# Minibinder for an antibiotic biosynthesis monooxygenase from *Brumimicrobium*

The target is an antibiotic biosynthesis monooxygenase from *Brumimicrobium*.

Target sequence: MIRWVKLTLKEENVKDFIAHFDTVKEKINAFPGCRGMKMLSDKDSANVFFTYSEWDTEEDLENYRHSALFGEVWPTVKQWFLKPAEAFSSDVYFDGFSLK

Starting binder: SEKELLEELAKKILELMDYLLKKGKLSKINKRIYKKIKENPLSEEGIEAKKSFYNFLQGSADIGGEKYKLSPEKVQKVLEKYEEIDKKYPKVFQ

Co-folded model of the target and the binder:
Amino acid sequence: MIRWVKLTLKEENVKDFIAHFDTVKEKINAFPGCRGMKMLSDKDSANVFFTYSEWDTEEDLENYRHSALFGEVWPTVKQWFLKPAEAFSSDVYFDGFSLK
Amino acid sequence: SEKELLEELAKKILELMDYLLKKGKLSKINKRIYKKIKENPLSEEGIEAKKSFYNFLQGSADIGGEKYKLSPEKVQKVLEKYEEIDKKYPKVFQ
């Protein structure tokens, strides 16, 4: 399953956000049941970022949401939010990447 | 005291989770947390369950578009009580 999160940050905190993400990114990427994660930057807005992560199950994602790692990451980054994060979960309907 | 604050936190968490349970919105993981806190609120297991739920609530309070709505005031009271304990007794949740 795929988890999308859109983060809109205060412009003055973009560098703080990136620096913090660089300290935790490998721990999140290696979390049990995580198949991998991308941090995406919006091409038009310098303060907008997306995380795109793939998980074995919804339960694995929820284990992350309850973890000590999440409890360290989220309170730190949320102080930099311009507006509430947006998130959704999806199943892959068609995977054209695997056909290349 | 530490015990009194931990019991107050357990009560606030269970009241919040009772609401979700009645709406059929308590996940498998959160049902296990509920049971641990209800049965053994001062045990090591009950304390770890409170810690896990605190981590979960921080995300739930800040994410727009959540399927179910929790009372922001009740969520904030749980967060504040947890943080009060953590400040006064920093080893409890370590």

Every structure and effect described here is computed by a structural model, not measured: likely, but unverified.

## 1. G65E

The starting design is the first baseline. Changing the binder's Gly65, in the loop after helix 3, to Glu is predicted to strengthen binding. Gly65 has no side chain to offer and makes no lasting contact with the target. Glu65 only grazes the target's Ala87, while the binder's Gln58 loses its contact with Pro75. So light a touch doesn't explain the gain. G65E is carried forward into the baseline.

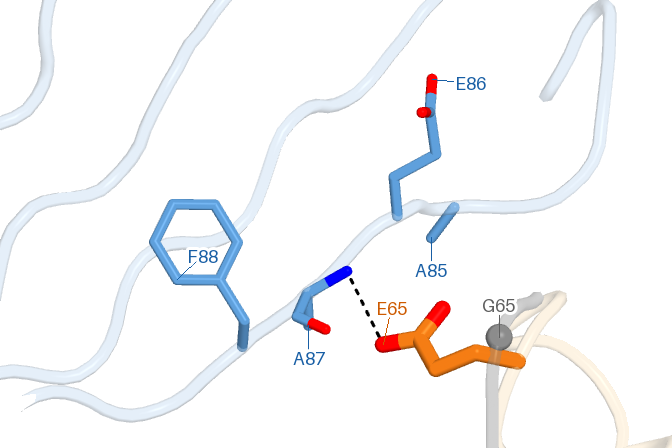
G65E, with the old side chain in gray, the new one in orange and the target's Ala85, Glu86, Ala87 and Phe88 in blue. The close-ups each come from a single predicted structure, whose polar contacts are dashed; the text follows the consensus of the predictions, so the two can differ.

## 2. F56N

Trial 2 replaces Phe56, in the binder's helix 3, with Asn, and is predicted to weaken binding greatly. In the baseline, the Phe56 ring lies against the target's Arg65 and His66, and its backbone hydrogen-bonds with the backbone of Arg65. The model finds no reliable placement for Asn56. A likely reason is that Asn is small and polar, and cannot replace the contact surface of an aromatic ring. The baseline stays as it was.

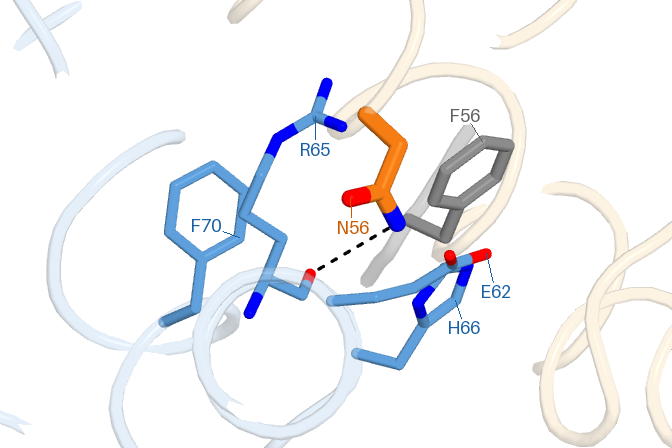
F56N beside the target's Glu62, Arg65, His66 and Phe70.

## 3. I63L

Here Ile63, near the end of the binder's helix 3, becomes Leu, with essentially no predicted effect on binding. Ile63 rests against the target's Trp74 and Ala87; Leu63 keeps Trp74 but loses Ala87. Elsewhere, the binder's Ile33 gains contact with His66 and Gln58 with Pro75. The two side chains are equal in size and both greasy, which probably accounts for the small difference. The change is not kept.

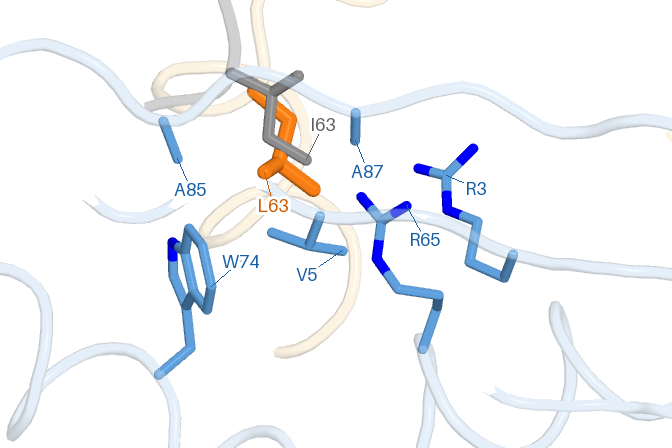
I63L, with the target's Arg3, Val5, Arg65, Trp74, Ala85 and Ala87.

## 4. I63D and E65G

This trial changes Ile63 to Asp and returns Glu65 to Gly; together, the changes are predicted to weaken binding. Asp63 forms salt bridges with the target's Arg3 and Arg65, but the contacts Ile63 makes with Trp74 and Ala87 disappear. Gly65 again makes no lasting contact. The new charge pairs perhaps don't repay the lost greasy contact, though undoing G65E may also contribute, and the trial cannot separate the two. The baseline is unchanged.

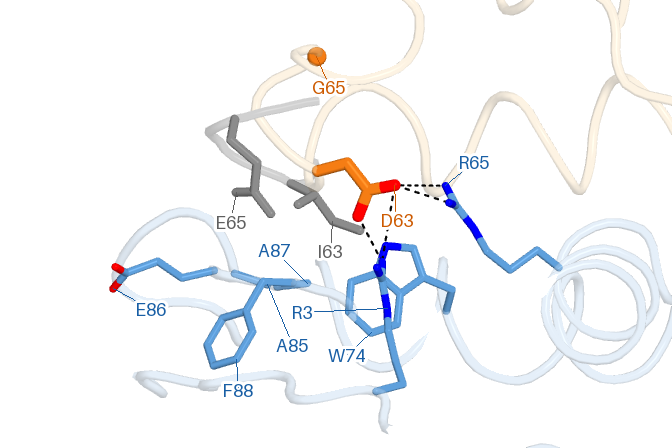
I63D and E65G, with the target's Arg3, Arg65, Trp74, Ala85, Glu86, Ala87 and Phe88.

## 5. N30L and I63T

With Asn30 in helix 2 changed to Leu and Ile63 to Thr, binding is predicted to weaken greatly. Asn30 hydrogen-bonds to the target's His66; Leu30 can only press against it. Thr63 still reaches Trp74 and Ala87, but it is smaller and more polar than Ile. Ser52 gains hydrogen bonds to His66, while Asn55 loses its contact with Gly71. The lost Asn30 hydrogen bond is a plausible cause, but neither change is tested alone. Neither is kept.

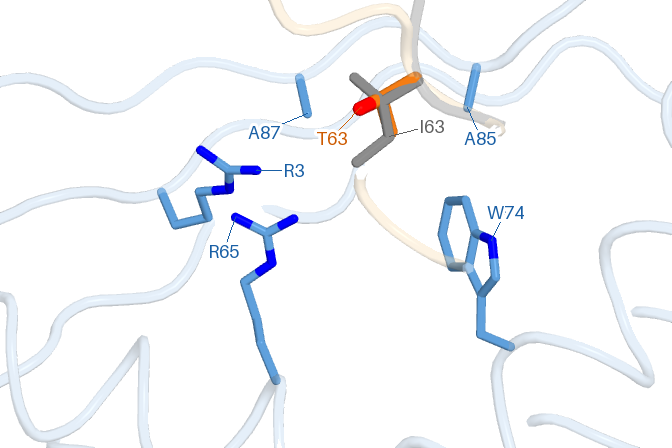
I63T beside the target's Arg3, Arg65, Trp74, Ala85 and Ala87.

## 6. F56W and I63L

Phe56 becomes Trp and Ile63 becomes Leu, a pair predicted to strengthen binding. Trp56 keeps everything Phe56 does: the backbone hydrogen bond with the target's Arg65 and the contacts with Arg65 and His66. Leu63 now touches Trp74, Ala85 and Ala87. Ile33 also meets His66, and Gln58 meets Pro75.

I63L alone makes almost no difference in trial 3, so the gain probably depends on the larger aromatic surface of Trp56, either by itself or in combination with Leu63. Both changes join the baseline.

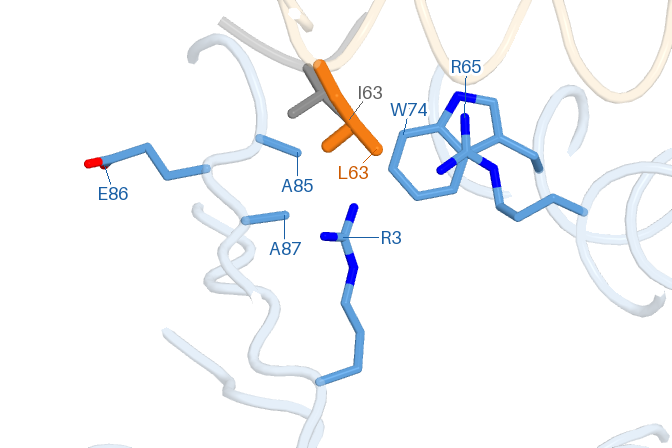
I63L, with the target's Arg3, Arg65, Trp74, Ala85, Glu86 and Ala87.

## 7. I29N and G59W

Trial 7 turns Ile29 in helix 2 into Asn and Gly59 in helix 3 into Trp. The pair is predicted to weaken binding greatly. Ile29 lies against four target residues, Glu59, Glu62, Asn63 and His66; Asn29 keeps only His66 and adds a hydrogen bond to Asn63. Trp59 gains broad contact with Arg3, Arg65, Phe70 and Trp74, yet Asn55 loses its hydrogen bond to the backbone of His66. Replacing greasy Ile29 with a polar side chain may be costly, but a bulky Trp in place of Gly could be just as much to blame. The baseline stands.

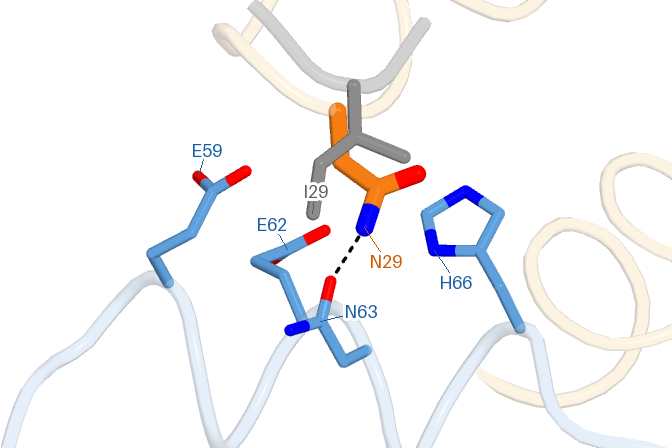
I29N, with the target's Glu59, Glu62, Asn63 and His66.

## 8. Y68E

Tyr68, in the binder's helix 4, changes to Glu, and predicted binding stays about the same. Neither side chain touches the target. The neighboring Glu66 of the binder does gain salt bridges with the target's Arg3 and Arg65, but these bring no clear predicted benefit. The contacts don't show why. The change is not carried forward.

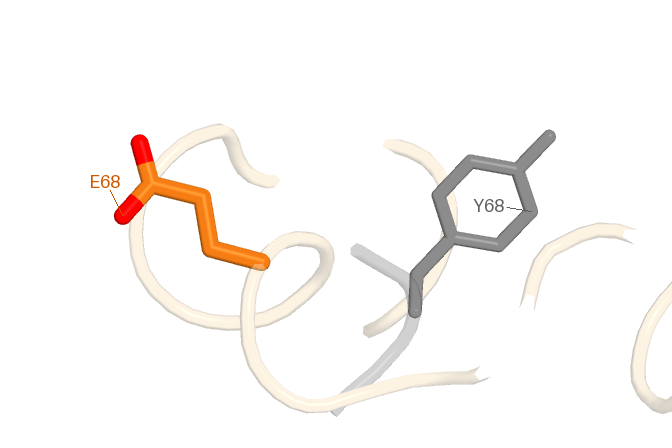
Y68E, with the old binder laid onto the new pose; no target residue is close enough to be drawn.

## 9. I29T and I33A

Two helix 2 residues get smaller here, Ile29 becoming Thr and Ile33 becoming Ala, and the model predicts much weaker binding. Thr29 gains hydrogen bonds to the target's Glu59 and Asn63 but touches only His66 of the four residues Ile29 covers. Ala33 loses contact with His66 altogether. Less greasy surface on this helix is the likely reason, and the new hydrogen bonds don't appear to make up for it. The shares of the two changes remain unknown, and the baseline is kept.

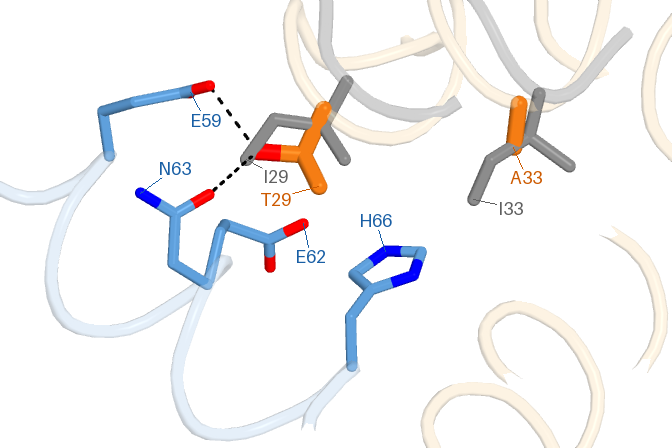
I29T and I33A facing the target's Glu59, Glu62, Asn63 and His66.

## 10. K28Y and N55L

Lys28, at the start of helix 2, becomes Tyr and Asn55, in helix 3, becomes Leu; the result is a large predicted weakening of binding. Tyr28 settles against the target's Glu59, but the binder's Arg32 loses its salt bridge with that same residue. Asn55 hydrogen-bonds to the backbone of His66 and Ser67, whereas Leu55 touches Phe70 and Gly71 instead. A Leu side chain cannot form hydrogen bonds, which may explain part of the loss; Tyr28 may account for the rest. Neither change is kept.

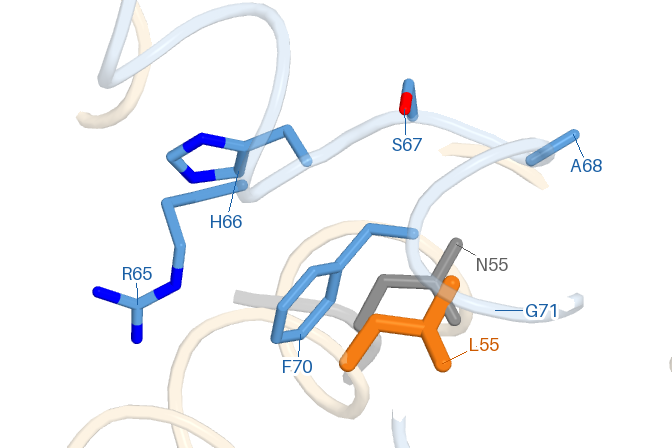
N55L, with the target's Arg65, His66, Ser67, Ala68, Phe70 and Gly71.

## 11. K50M

Changing Lys50, in helix 3, to Met is predicted to weaken binding. Neither residue touches the target. Trp56 loses its contact with the target's Arg65, while the backbone of Asp62 gains a hydrogen bond with that of Ala85. These mixed, distant shifts don't clearly explain the result. The baseline keeps Lys50.

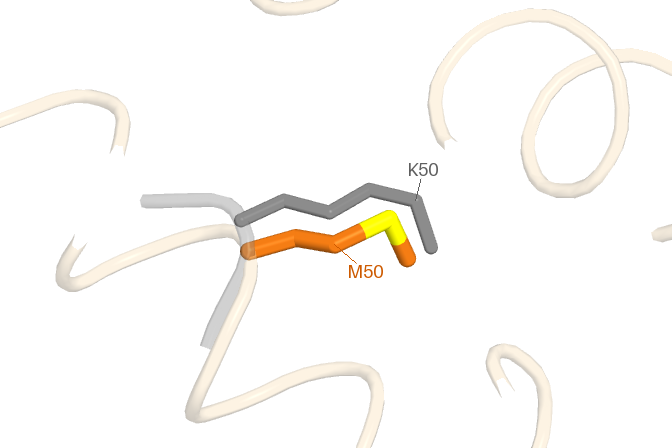
K50M; no target residue is close enough to be drawn.

## 12. E65R

In trial 12, loop residue Glu65 is changed to Arg, which is predicted to weaken binding greatly. Glu65 has no lasting contact in this baseline, whereas Arg65 of the binder reaches the target's Phe88. Asp62 also loses contact with Lys78. The reversed charge is a plausible cause: the target's Arg3 and Arg65 pair with acidic binder residues in trials 4 and 8, so this region should disfavor another positive charge. Glu65 stays in the baseline.

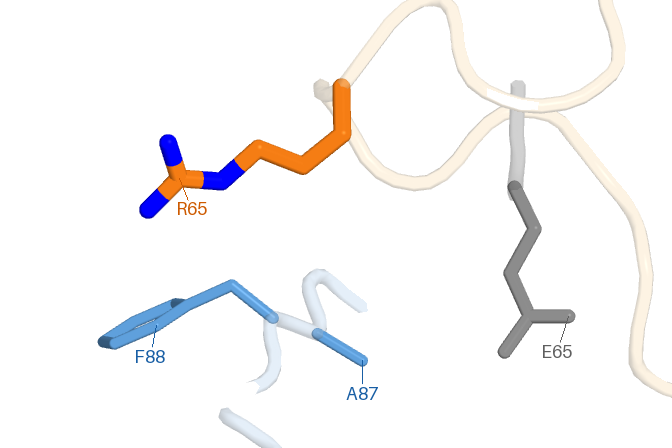
E65R near the target's Ala87 and Phe88, with the old binder laid onto the new pose.

## 13. L5E and K67E

Leu5 in helix 1 and Lys67 in helix 4 both become Glu, and together they are predicted to strengthen binding. Neither position touches the target before or after. Gln58 gains a hydrogen bond to the target's Lys78 but leaves Pro75, and Asn55 loses its hydrogen bond to the backbone of His66. The contacts leave the gain largely unexplained; a more negative binder may suit the positive Arg3, Arg65 and Lys78 of the target. The two changes can't be ranked against each other, and both enter the baseline.

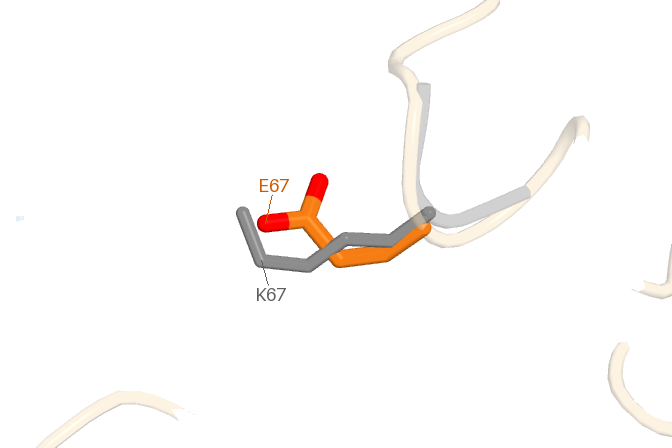
K67E; no target residue is close enough to be drawn.

## 14. F53I

Phe53, in helix 3, changes to Ile, and binding is predicted to become much weaker. Phe53 only brushes the target's His66, and Ile53 doesn't reach it. The wider effects are larger: Leu63 loses Ala85 and Ala87, and Gln58 loses its hydrogen bond to Lys78, although Asn55 regains one to the backbone of His66. Ile lacks the aromatic ring of Phe, which may matter more for holding the neighboring residues in place than for touching the target. The baseline is unchanged.

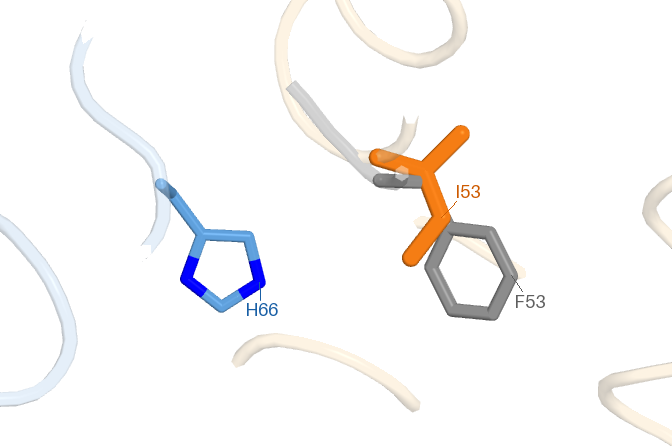
F53I beside the target's His66.

## 15. N30S and N55E

Asn30 becomes Ser and Asn55 becomes Glu, a pair predicted to weaken binding greatly. In the baseline, Asn30 hydrogen-bonds to the target's His66, while Asn55 touches His66 and Gly71 and hydrogen-bonds to the backbone of Ser67. The model cannot place either replacement reliably. Both are polar, so polarity alone seems insufficient; the added charge of Glu55 may be a poor fit, but the effects cannot be separated. Both Asn residues stay.

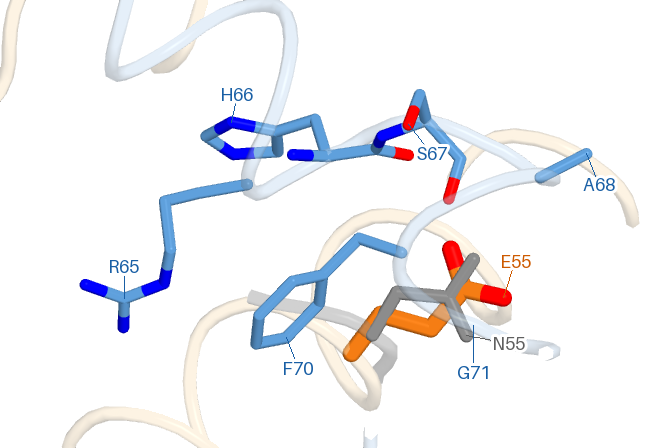
N55E, laid onto the earlier design's pose, with the target's Arg65, His66, Ser67, Ala68, Phe70 and Gly71.

## 16. F53L and L63Y

Phe53 changes to Leu and Leu63 to Tyr, and together they are predicted to weaken binding greatly. Leu53 loses the slight touch on the target's His66. Tyr63 keeps Trp74, Ala85 and Ala87 and adds Arg65, yet Ser27 loses its hydrogen bond to Glu62 and the backbone of Trp56 loses one to Arg65. As with F53I, losing the aromatic ring at position 53 may be harmful, though Tyr63 could share the blame. Neither change is kept.

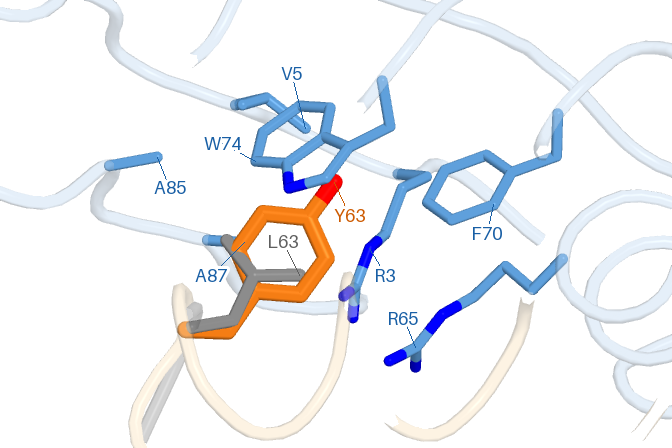
L63Y, with the target's Arg3, Val5, Arg65, Phe70, Trp74, Ala85 and Ala87.

## Final design

The baseline after trial 13 is the overall best, and its binding is predicted to be much stronger than the starting design's. It carries L5E, F56W, I63L, G65E and K67E. In its final model, Glu65 forms salt bridges with the target's Arg3 and Arg65.

Final binder: SEKEELEELAKKILELMDYLLKKGKLSKINKRIYKKIKENPLSEEGIEAKKSFYNWLQGSADLGEEEYKLSPEKVQKVLEKYEEIDKKYPKVFQ

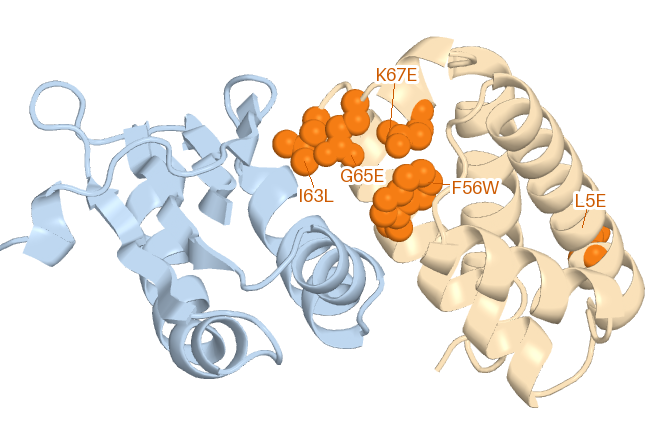
The whole final complex, with the target in pale blue, the binder in pale orange and the side chains that differ from the start as orange spheres.

## What this target wants from a binder

The predictions favor a greasy helix 2 face against the target's Glu59, Glu62, Asn63 and His66. Ile29 and Ile33 provide it, and polar or smaller replacements do badly, though always in pairs. Asn30 and Asn55 seem best left alone: greasy and polar substitutes both fail, again only in combination.

Position 56 wants a large aromatic side chain; Asn alone is predicted to be very costly. Position 53 favors Phe, even though it hardly meets the target. Position 63 suits Leu or Ile against Trp74, while Asp, Thr and Tyr all appear in weaker pairs.

Near the target's Arg3 and Arg65, position 65 favors Glu and should avoid Arg. Away from the interface, Glu at 5 and 67 is favored as a pair, Lys50 is better than Met, and position 68 tolerates Tyr or Glu. Above all, added contacts are no guarantee of stronger predicted binding, as Trp59 and Tyr63 show.